# Fitting a helical minibinder to shikimate kinase

This site on bacterial shikimate kinase mixes hydrophobic patches with charged side chains and glycine-containing loops. A binder has to cover the greasy surface without burying polar groups that have no partner. Nothing here was assayed, and all structures and effects on binding are a model's predictions.

Target sequence: MQGAKVRRGGDKNIVLSGFMGTGKTKVGRTVARLAGMAFIDVDEEIEKRSGMSIPDMFEALGEPEFRRRETEAIRDISAHQQTVIATGGGAVVNPENVFLLKQNGLIVCLTAAVKTILKRVGASGNRPLLKAENPEQRIGELLTARQSFYEQADIMVKTDGKSPRTVAEEILERVAAWDASGKG

Starting binder: SNMSNKELRALKKALQKEAKRLSKKLLKALAAGGDAYQAWMKALKDKDKKAAKDFKELLDYLIMEVNVLYDKIERIDVEIEDIEDELERRANQ

The predicted pose of the binder on its target:
Amino acid sequence: MQGAKVRRGGDKNIVLSGFMGTGKTKVGRTVARLAGMAFIDVDEEIEKRSGMSIPDMFEALGEPEFRRRETEAIRDISAHQQTVIATGGGAVVNPENVFLLKQNGLIVCLTAAVKTILKRVGASGNRPLLKAENPEQRIGELLTARQSFYEQADIMVKTDGKSPRTVAEEILERVAAWDASGKG
Amino acid sequence: SNMSNKELRALKKALQKEAKRLSKKLLKALAAGGDAYQAWMKALKDKDKKAAKDFKELLDYLIMEVNVLYDKIERIDVEIEDIEDELERRANQ
């Protein structure tokens, strides 16, 4: 049974980071399928362990407890091999999380222009985000405040105008090039 | 899994309701985040180090909240798409 999955491009995990609207979940699942890798969403793992949704966790337990549980989950998940790991909001703000993820993985940050984020949010129907006052400005401000944390990634992939499959194929090509270059 | 069509449709409806609930929270967090950003910028311009630190901490929390809420909504949207695809697959058998 151990021979059912074929590894390609080395043993490293592929860790996805990025701001909202960059498609981490859809792209991550697509990368995993194309590469025959497992897929783990850090936020889903936190929720599974806690028996509670993260938004409810914020309300009941507060941010410090969420952060502690996030790091604990990342420590366990980062020890996997050949796994696509989608990180949740703020994971890369904590340098311990970045260190853990980079020990056995490459961090690929997905990016998108603010207008692309707005378009993607609006395409799924009457989302409240499109009804906010000055949503483009507010999203732009929050993204600017987070930009330096996303720059910690090993690879940056722009998602504007691309399907999840096209982005996933680009990620796999860039990761393969990374392995060939000997960067570590 | 082994869910009936009726069970899948009920799950989809529950997921749609939860996404709407989270979207309202996201809207409030986005508004508060924008306000915190402006306060942080003002504190920096005024060279008020304590206020800048306090507003930056608040902003960092609100940005994380915005992203967590949206990422959850996106995961719900993917689950809904998976349910719709499965129901379509069963209808074509």

The 93-residue binder met the target with two helices. In each round, changes chosen by a script were made to the reference, meaning the best design up to then.

## The helix 1 edge and the middle of helix 2

Round 1 tried Y37G, removing a helix 1 ring that lay against target E141. The modelled interaction got much weaker. Glycine made no lasting contact, and binder L27 and L30 lost touch with target A132 and R138, respectively. Losing the ring, together with glycine's poor helix propensity, may have unsettled this stretch.

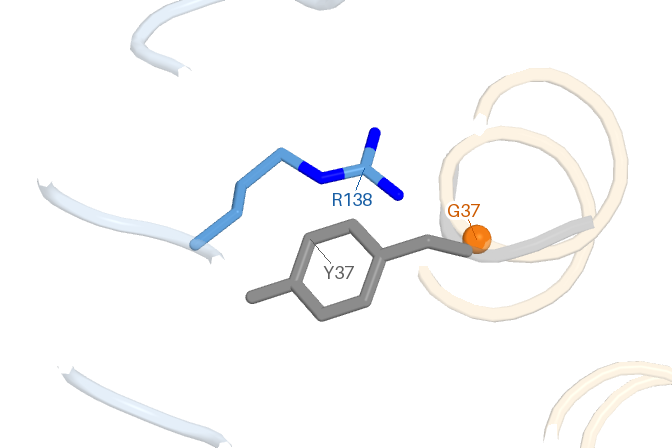
Y37G near target R138, with the old binder laid onto the new pose, the old side chain gray, the new residue orange and the target blue. These views use one predicted model apiece and draw its polar contacts as dashes; a bond that most other predictions lack is treated as absent in the text.

Round 2 made M64S in helix 2, where methionine rested against target F58, E63, F66 and R67. Predicted binding was improved, and this design became the reference. Serine kept the F58 contact and hydrogen-bonded to target E63, R67 and R146, while binder D71 gained a hydrogen bond to the backbone of target G89. A small residue probably fitted this charged neighbourhood better than a long hydrophobic one.

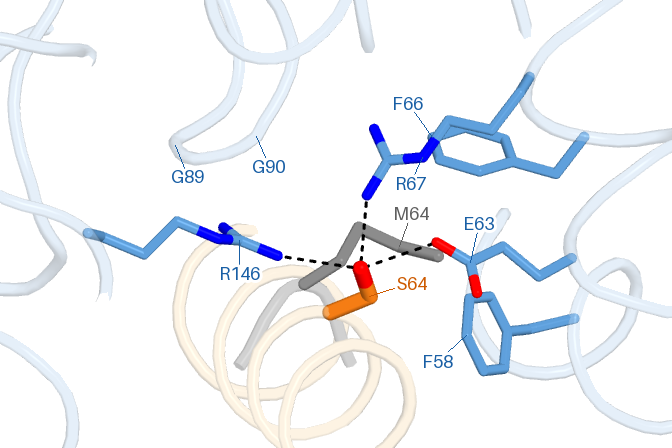
M64S among target F58, E63, F66, R67 and R146.

Round 3 combined G34R/I63V/Y70M. Binder G34 had grazed target R138, E141 and L142, I63 had touched target L142 and R146, and Y70 had covered target M20, G21 and V121. The set was predicted to impair binding severely. The new arginine lay against R138 and valine kept isoleucine's partners, but methionine retained only M20. Binder A31 also lost its backbone hydrogen bond to target R138. Bringing two arginines together may have hurt, although no change was isolated.

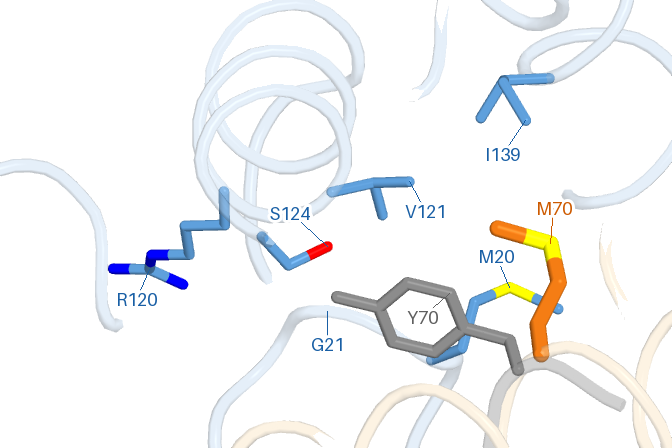
Y70M beside target M20, G21 and V121.

In round 4, the changes were A29T/L59I/S64G. Binder A29 had no stable partner, L59 skimmed target L142 and A145, and S64 bonded to target E63, R67 and R146. Predicted binding was greatly reduced. Neither threonine nor isoleucine engaged the target, and glycine gave up the serine's hydrogen bonds. All three replacements favor helices less than the residues they replaced, so the cost may have been partly structural.

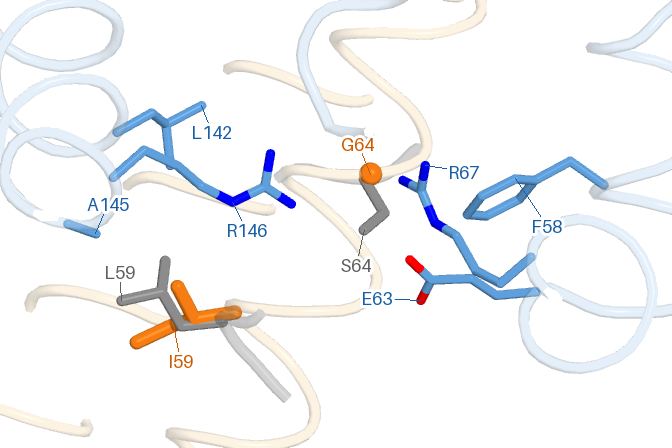
S64G and L59I with target F58, E63, R67, L142, A145 and R146.

## The charged end of helix 2

Round 5 tested R75K at an arginine that formed salt bridges with target D43 and E47. The swap was predicted to be tolerated, leaving the reference as it was. Lysine paired with target D41 and touched E44, suggesting that this acidic patch can accommodate a positive charge in more than one way.

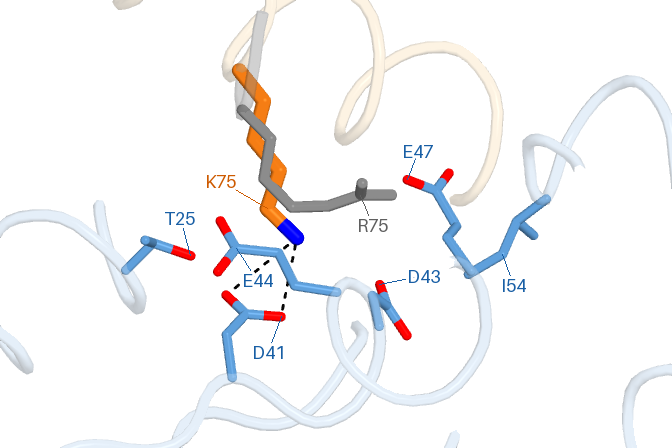
R75K facing target D41, D43, E44 and E47.

Round 6 lengthened the acid paired with target R29 through D82E. Predicted binding was essentially unchanged. Glutamate kept the salt bridge, so the extra methylene apparently mattered little.

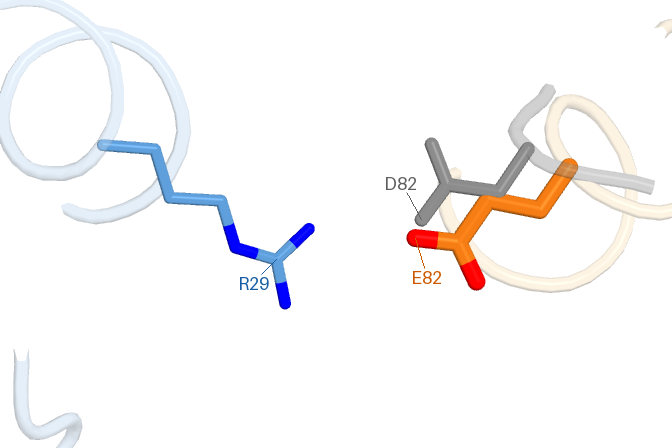
D82E opposite target R29.

Round 7 brought N67A/K72D/V78Y. Binder N67 had touched target G89, K72 had paired with target E47 and leaned on P55, and V78 had met target K26. By the model, this variant was less likely to bind. Tyrosine added a hydrogen bond to target R120, but alanine only brushed target M20, and aspartate put a negative charge near E47. That repulsion is a plausible cause, though the changes cannot be separated.

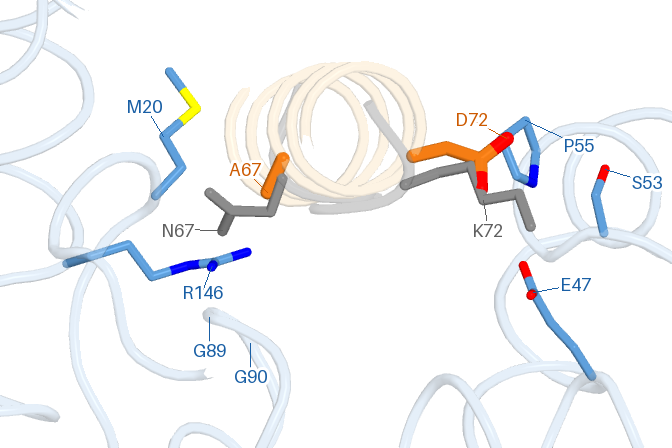
K72D and N67A with target M20, E47, P55 and G89.

## The hydrophobic patch and the glycine-containing loops

Round 8 introduced L30F in helix 1, where leucine sat against target R138, I139 and L142. The modelled interaction stayed about as strong. Phenylalanine kept those neighbours and also reached target L129, A132 and P135. The patch seemed to have room for a ring, but wider contact brought no clear benefit.

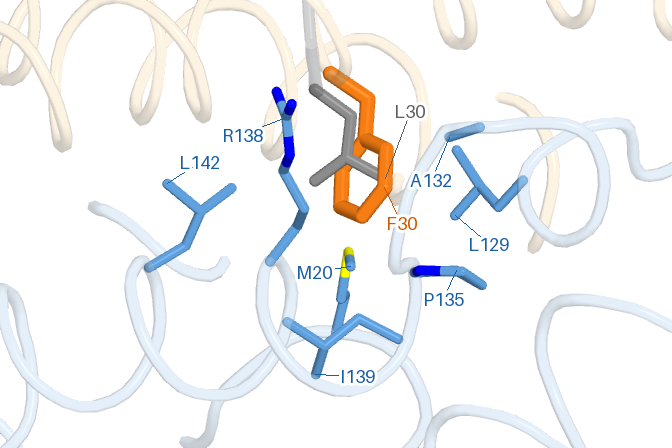
L30F among target L129, A132, P135, R138, I139 and L142.

Round 9 made D71V. This helix 2 aspartate had a salt bridge to target K24 and a hydrogen bond to the backbone of target G89, while lying near the like charge of target D43. The change was predicted to be highly damaging. Valine found no stable partner, and binder N67 and V68 lost contact with target G89 and F66, respectively. The carboxylate's interactions probably outweighed any repulsion from D43.

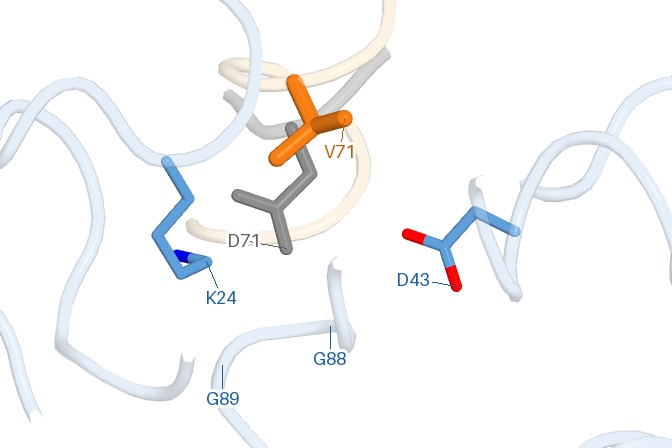
D71V near target K24, D43, G88 and G89.

Round 10 reversed a charge with E74R, at a glutamate only loosely touching target G23 and K24. Predicted binding was reduced. Arginine hydrogen-bonded to target S124, but the salt bridge from binder E81 to target K26 disappeared. A positive charge may be unwelcome near these target lysines, even where the original acid made little direct contact.

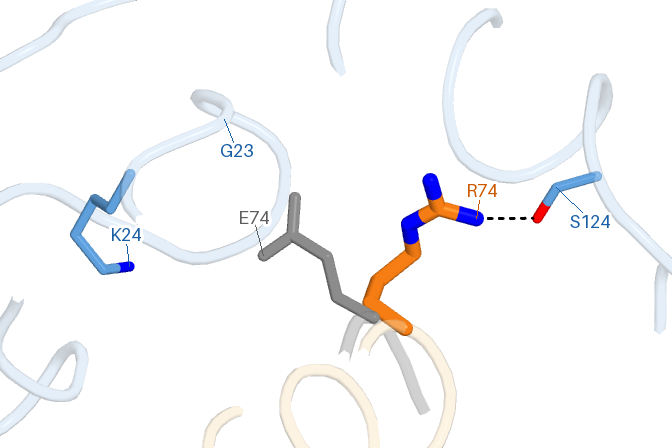
E74R with target G23, K24 and S124.

## Around target F58 and the stretch from S124 to A132

Round 11 joined Y37G/Y61K/V68L. Binder Y37 had rested on target E141, Y61 on target F58 and E63, and V68 on target I54, F58 and F66. The modelled interaction got weaker. Glycine lost E141, lysine kept only F58, and leucine traded F66 for target P55. Round 1 makes Y37G the natural suspect, although the drop here was smaller and the reference differed.

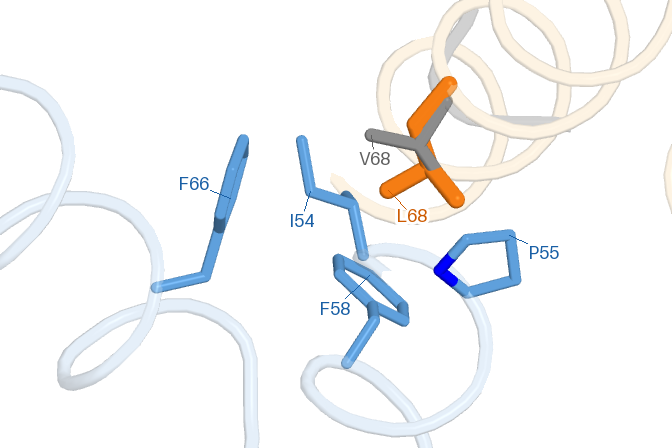
V68L against target I54, P55, F58 and F66.

Round 12 tried D77Y, replacing an aspartate hydrogen-bonded to target S124. Predicted binding stayed about the same. Tyrosine made only glancing contact with target N126, suggesting that the lost bond had contributed little.

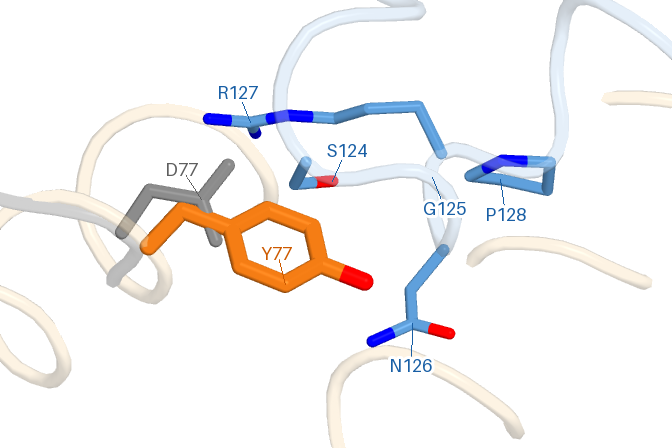
D77Y alongside target S124 through P128.

In round 13, A19S altered a helix 1 position with no persistent target contact. It was predicted to be tolerated. Serine found no partner either, as might be expected outside the interface, and the reference still carried only M64S.

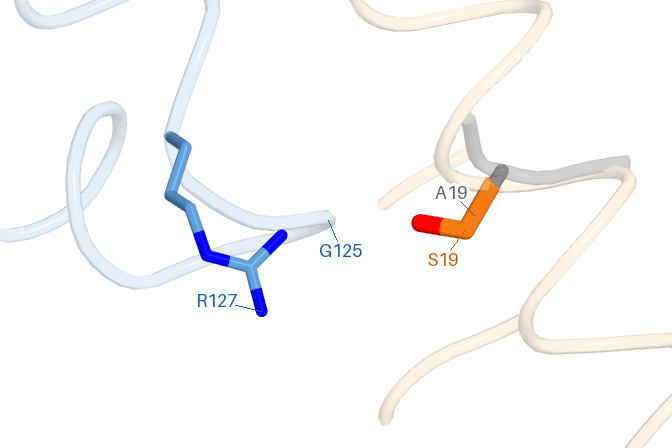
A19S with target G125 and R127.

Round 14 combined L27A/Y61H/Y70G. Binder L27 had contacted target L129 and A132, Y61 had met target F58 and E63, and Y70 had lain over target M20, G21 and V121. The set was predicted to improve binding, and all three changes entered the reference. Histidine kept F58 and hydrogen-bonded to E63, while alanine and glycine made only faint contacts. Binder L26 now reached target M20, and binder N67 bonded to that residue's backbone. Less bulk may have let the helices settle around this loop, but no single change can take the credit.

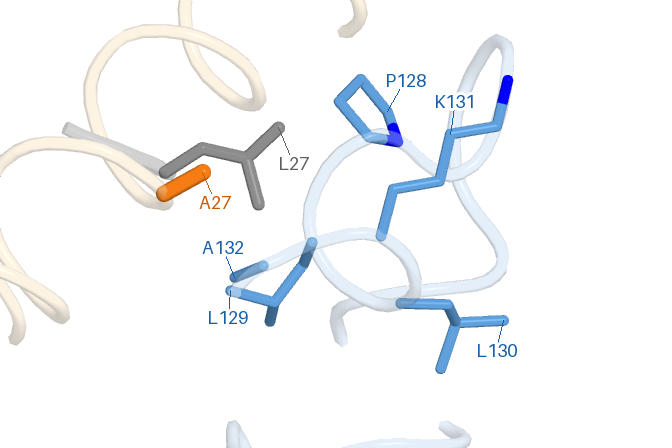
L27A beside target P128, L129 and A132.

## The centre of the interface and its flanks

Round 15 tested N67L, at an asparagine that touched target F19 and G89 and bonded to the backbone of target M20. The modelled interaction held about level. Leucine contacted all three without the hydrogen bond, while binder D77 gained bonds to the backbone of target G122 and A123. These contacts may have offset the loss.

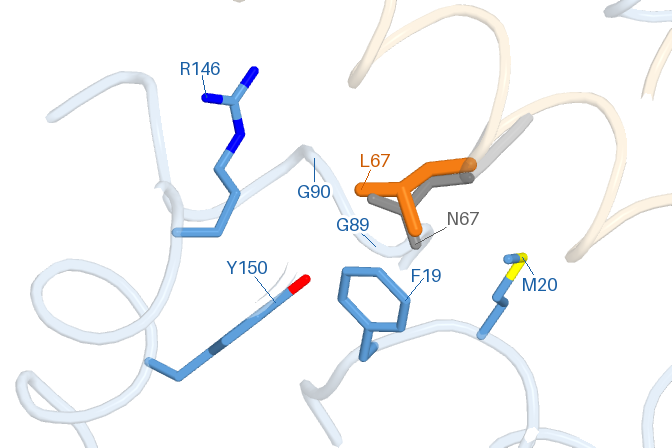
N67L among target F19, M20 and G89.

Round 16 made A19G/K20H/Y37W. Binder A19 had no regular partner, K20 skirted target N126 and P128, and Y37 lay on target E141. Predicted binding showed no clear change. Glycine stayed out of contact and histidine remained marginal, while tryptophan rested on E141 and hydrogen-bonded to its backbone. Another aromatic ring could apparently fill tyrosine's role.

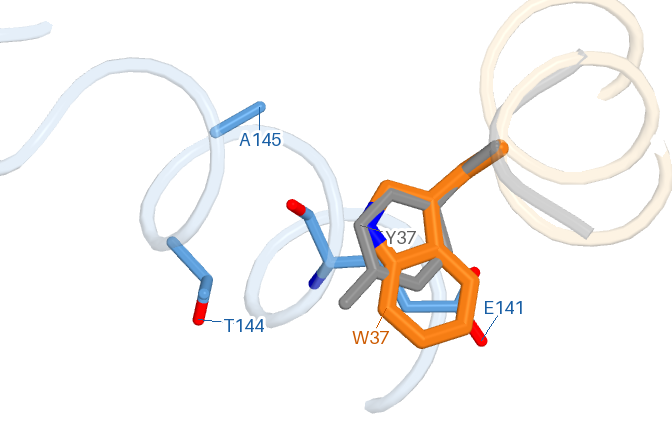
Y37W near target E141, T144 and A145.

Round 17 tried L59A/S64G/V68I. Binder L59 had lightly touched target L142 and A145, S64 had bonded to target E63, R67 and R146, and V68 had nestled among target I54, P55, F58 and F66. The combination was predicted to be tolerated and was not carried forward. Alanine made no lasting contact, glycine lost the hydrogen bonds, and isoleucine kept valine's partners. The serine's bonds therefore seemed dispensable in this setting, which cautions against blaming round 4 on S64G alone.

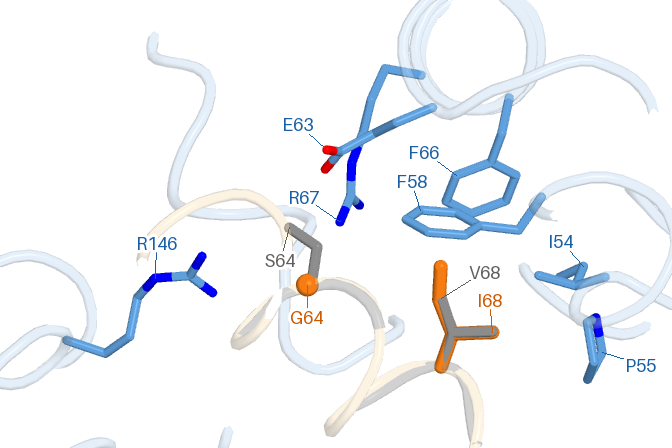
V68I and S64G with target I54, P55, F58, E63, F66, R67 and R146.

## What the predictions favor at this site

The best design was the one from round 14, carrying L27A/Y61H/M64S/Y70G. Its predicted binding was greatly improved over the start, and its interface was modelled with confidence.

Final binder: SNMSNKELRALKKALQKEAKRLSKKLAKALAAGGDAYQAWMKALKDKDKKAAKDFKELLDHLISEVNVLGDKIERIDVEIEDIEDELERRANQ

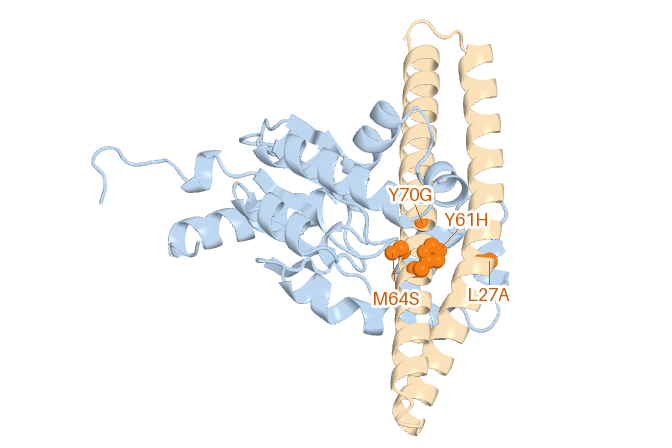
The final complex, with the target pale blue, the binder pale orange and side chains that differ from the start shown as orange spheres.

The predictions most clearly favor aspartate at binder position 71, facing target K24 and the G89 backbone, and an aromatic residue at 37, against target E141. At binder position 64, beside target E63, R67 and R146, they prefer a small serine to methionine. Hydrophobic residues suit binder position 30, near target I139 and L142, and position 68, near target I54 and F58, with no evident gain from extra size. Small residues at binder positions 27 and 70, with histidine at 61, are supported only as a set.

Along helix 2, the predictions are consistent with positive charges at 72 and 75 facing the target's acidic patch, an acid at 82 facing target R29, and either asparagine or leucine at 67. They argue against glycine at 37, valine at 71 and arginine at 74, and less directly against an acid at 72. Overall, they favor matching the local charge and available space over simply adding contacts.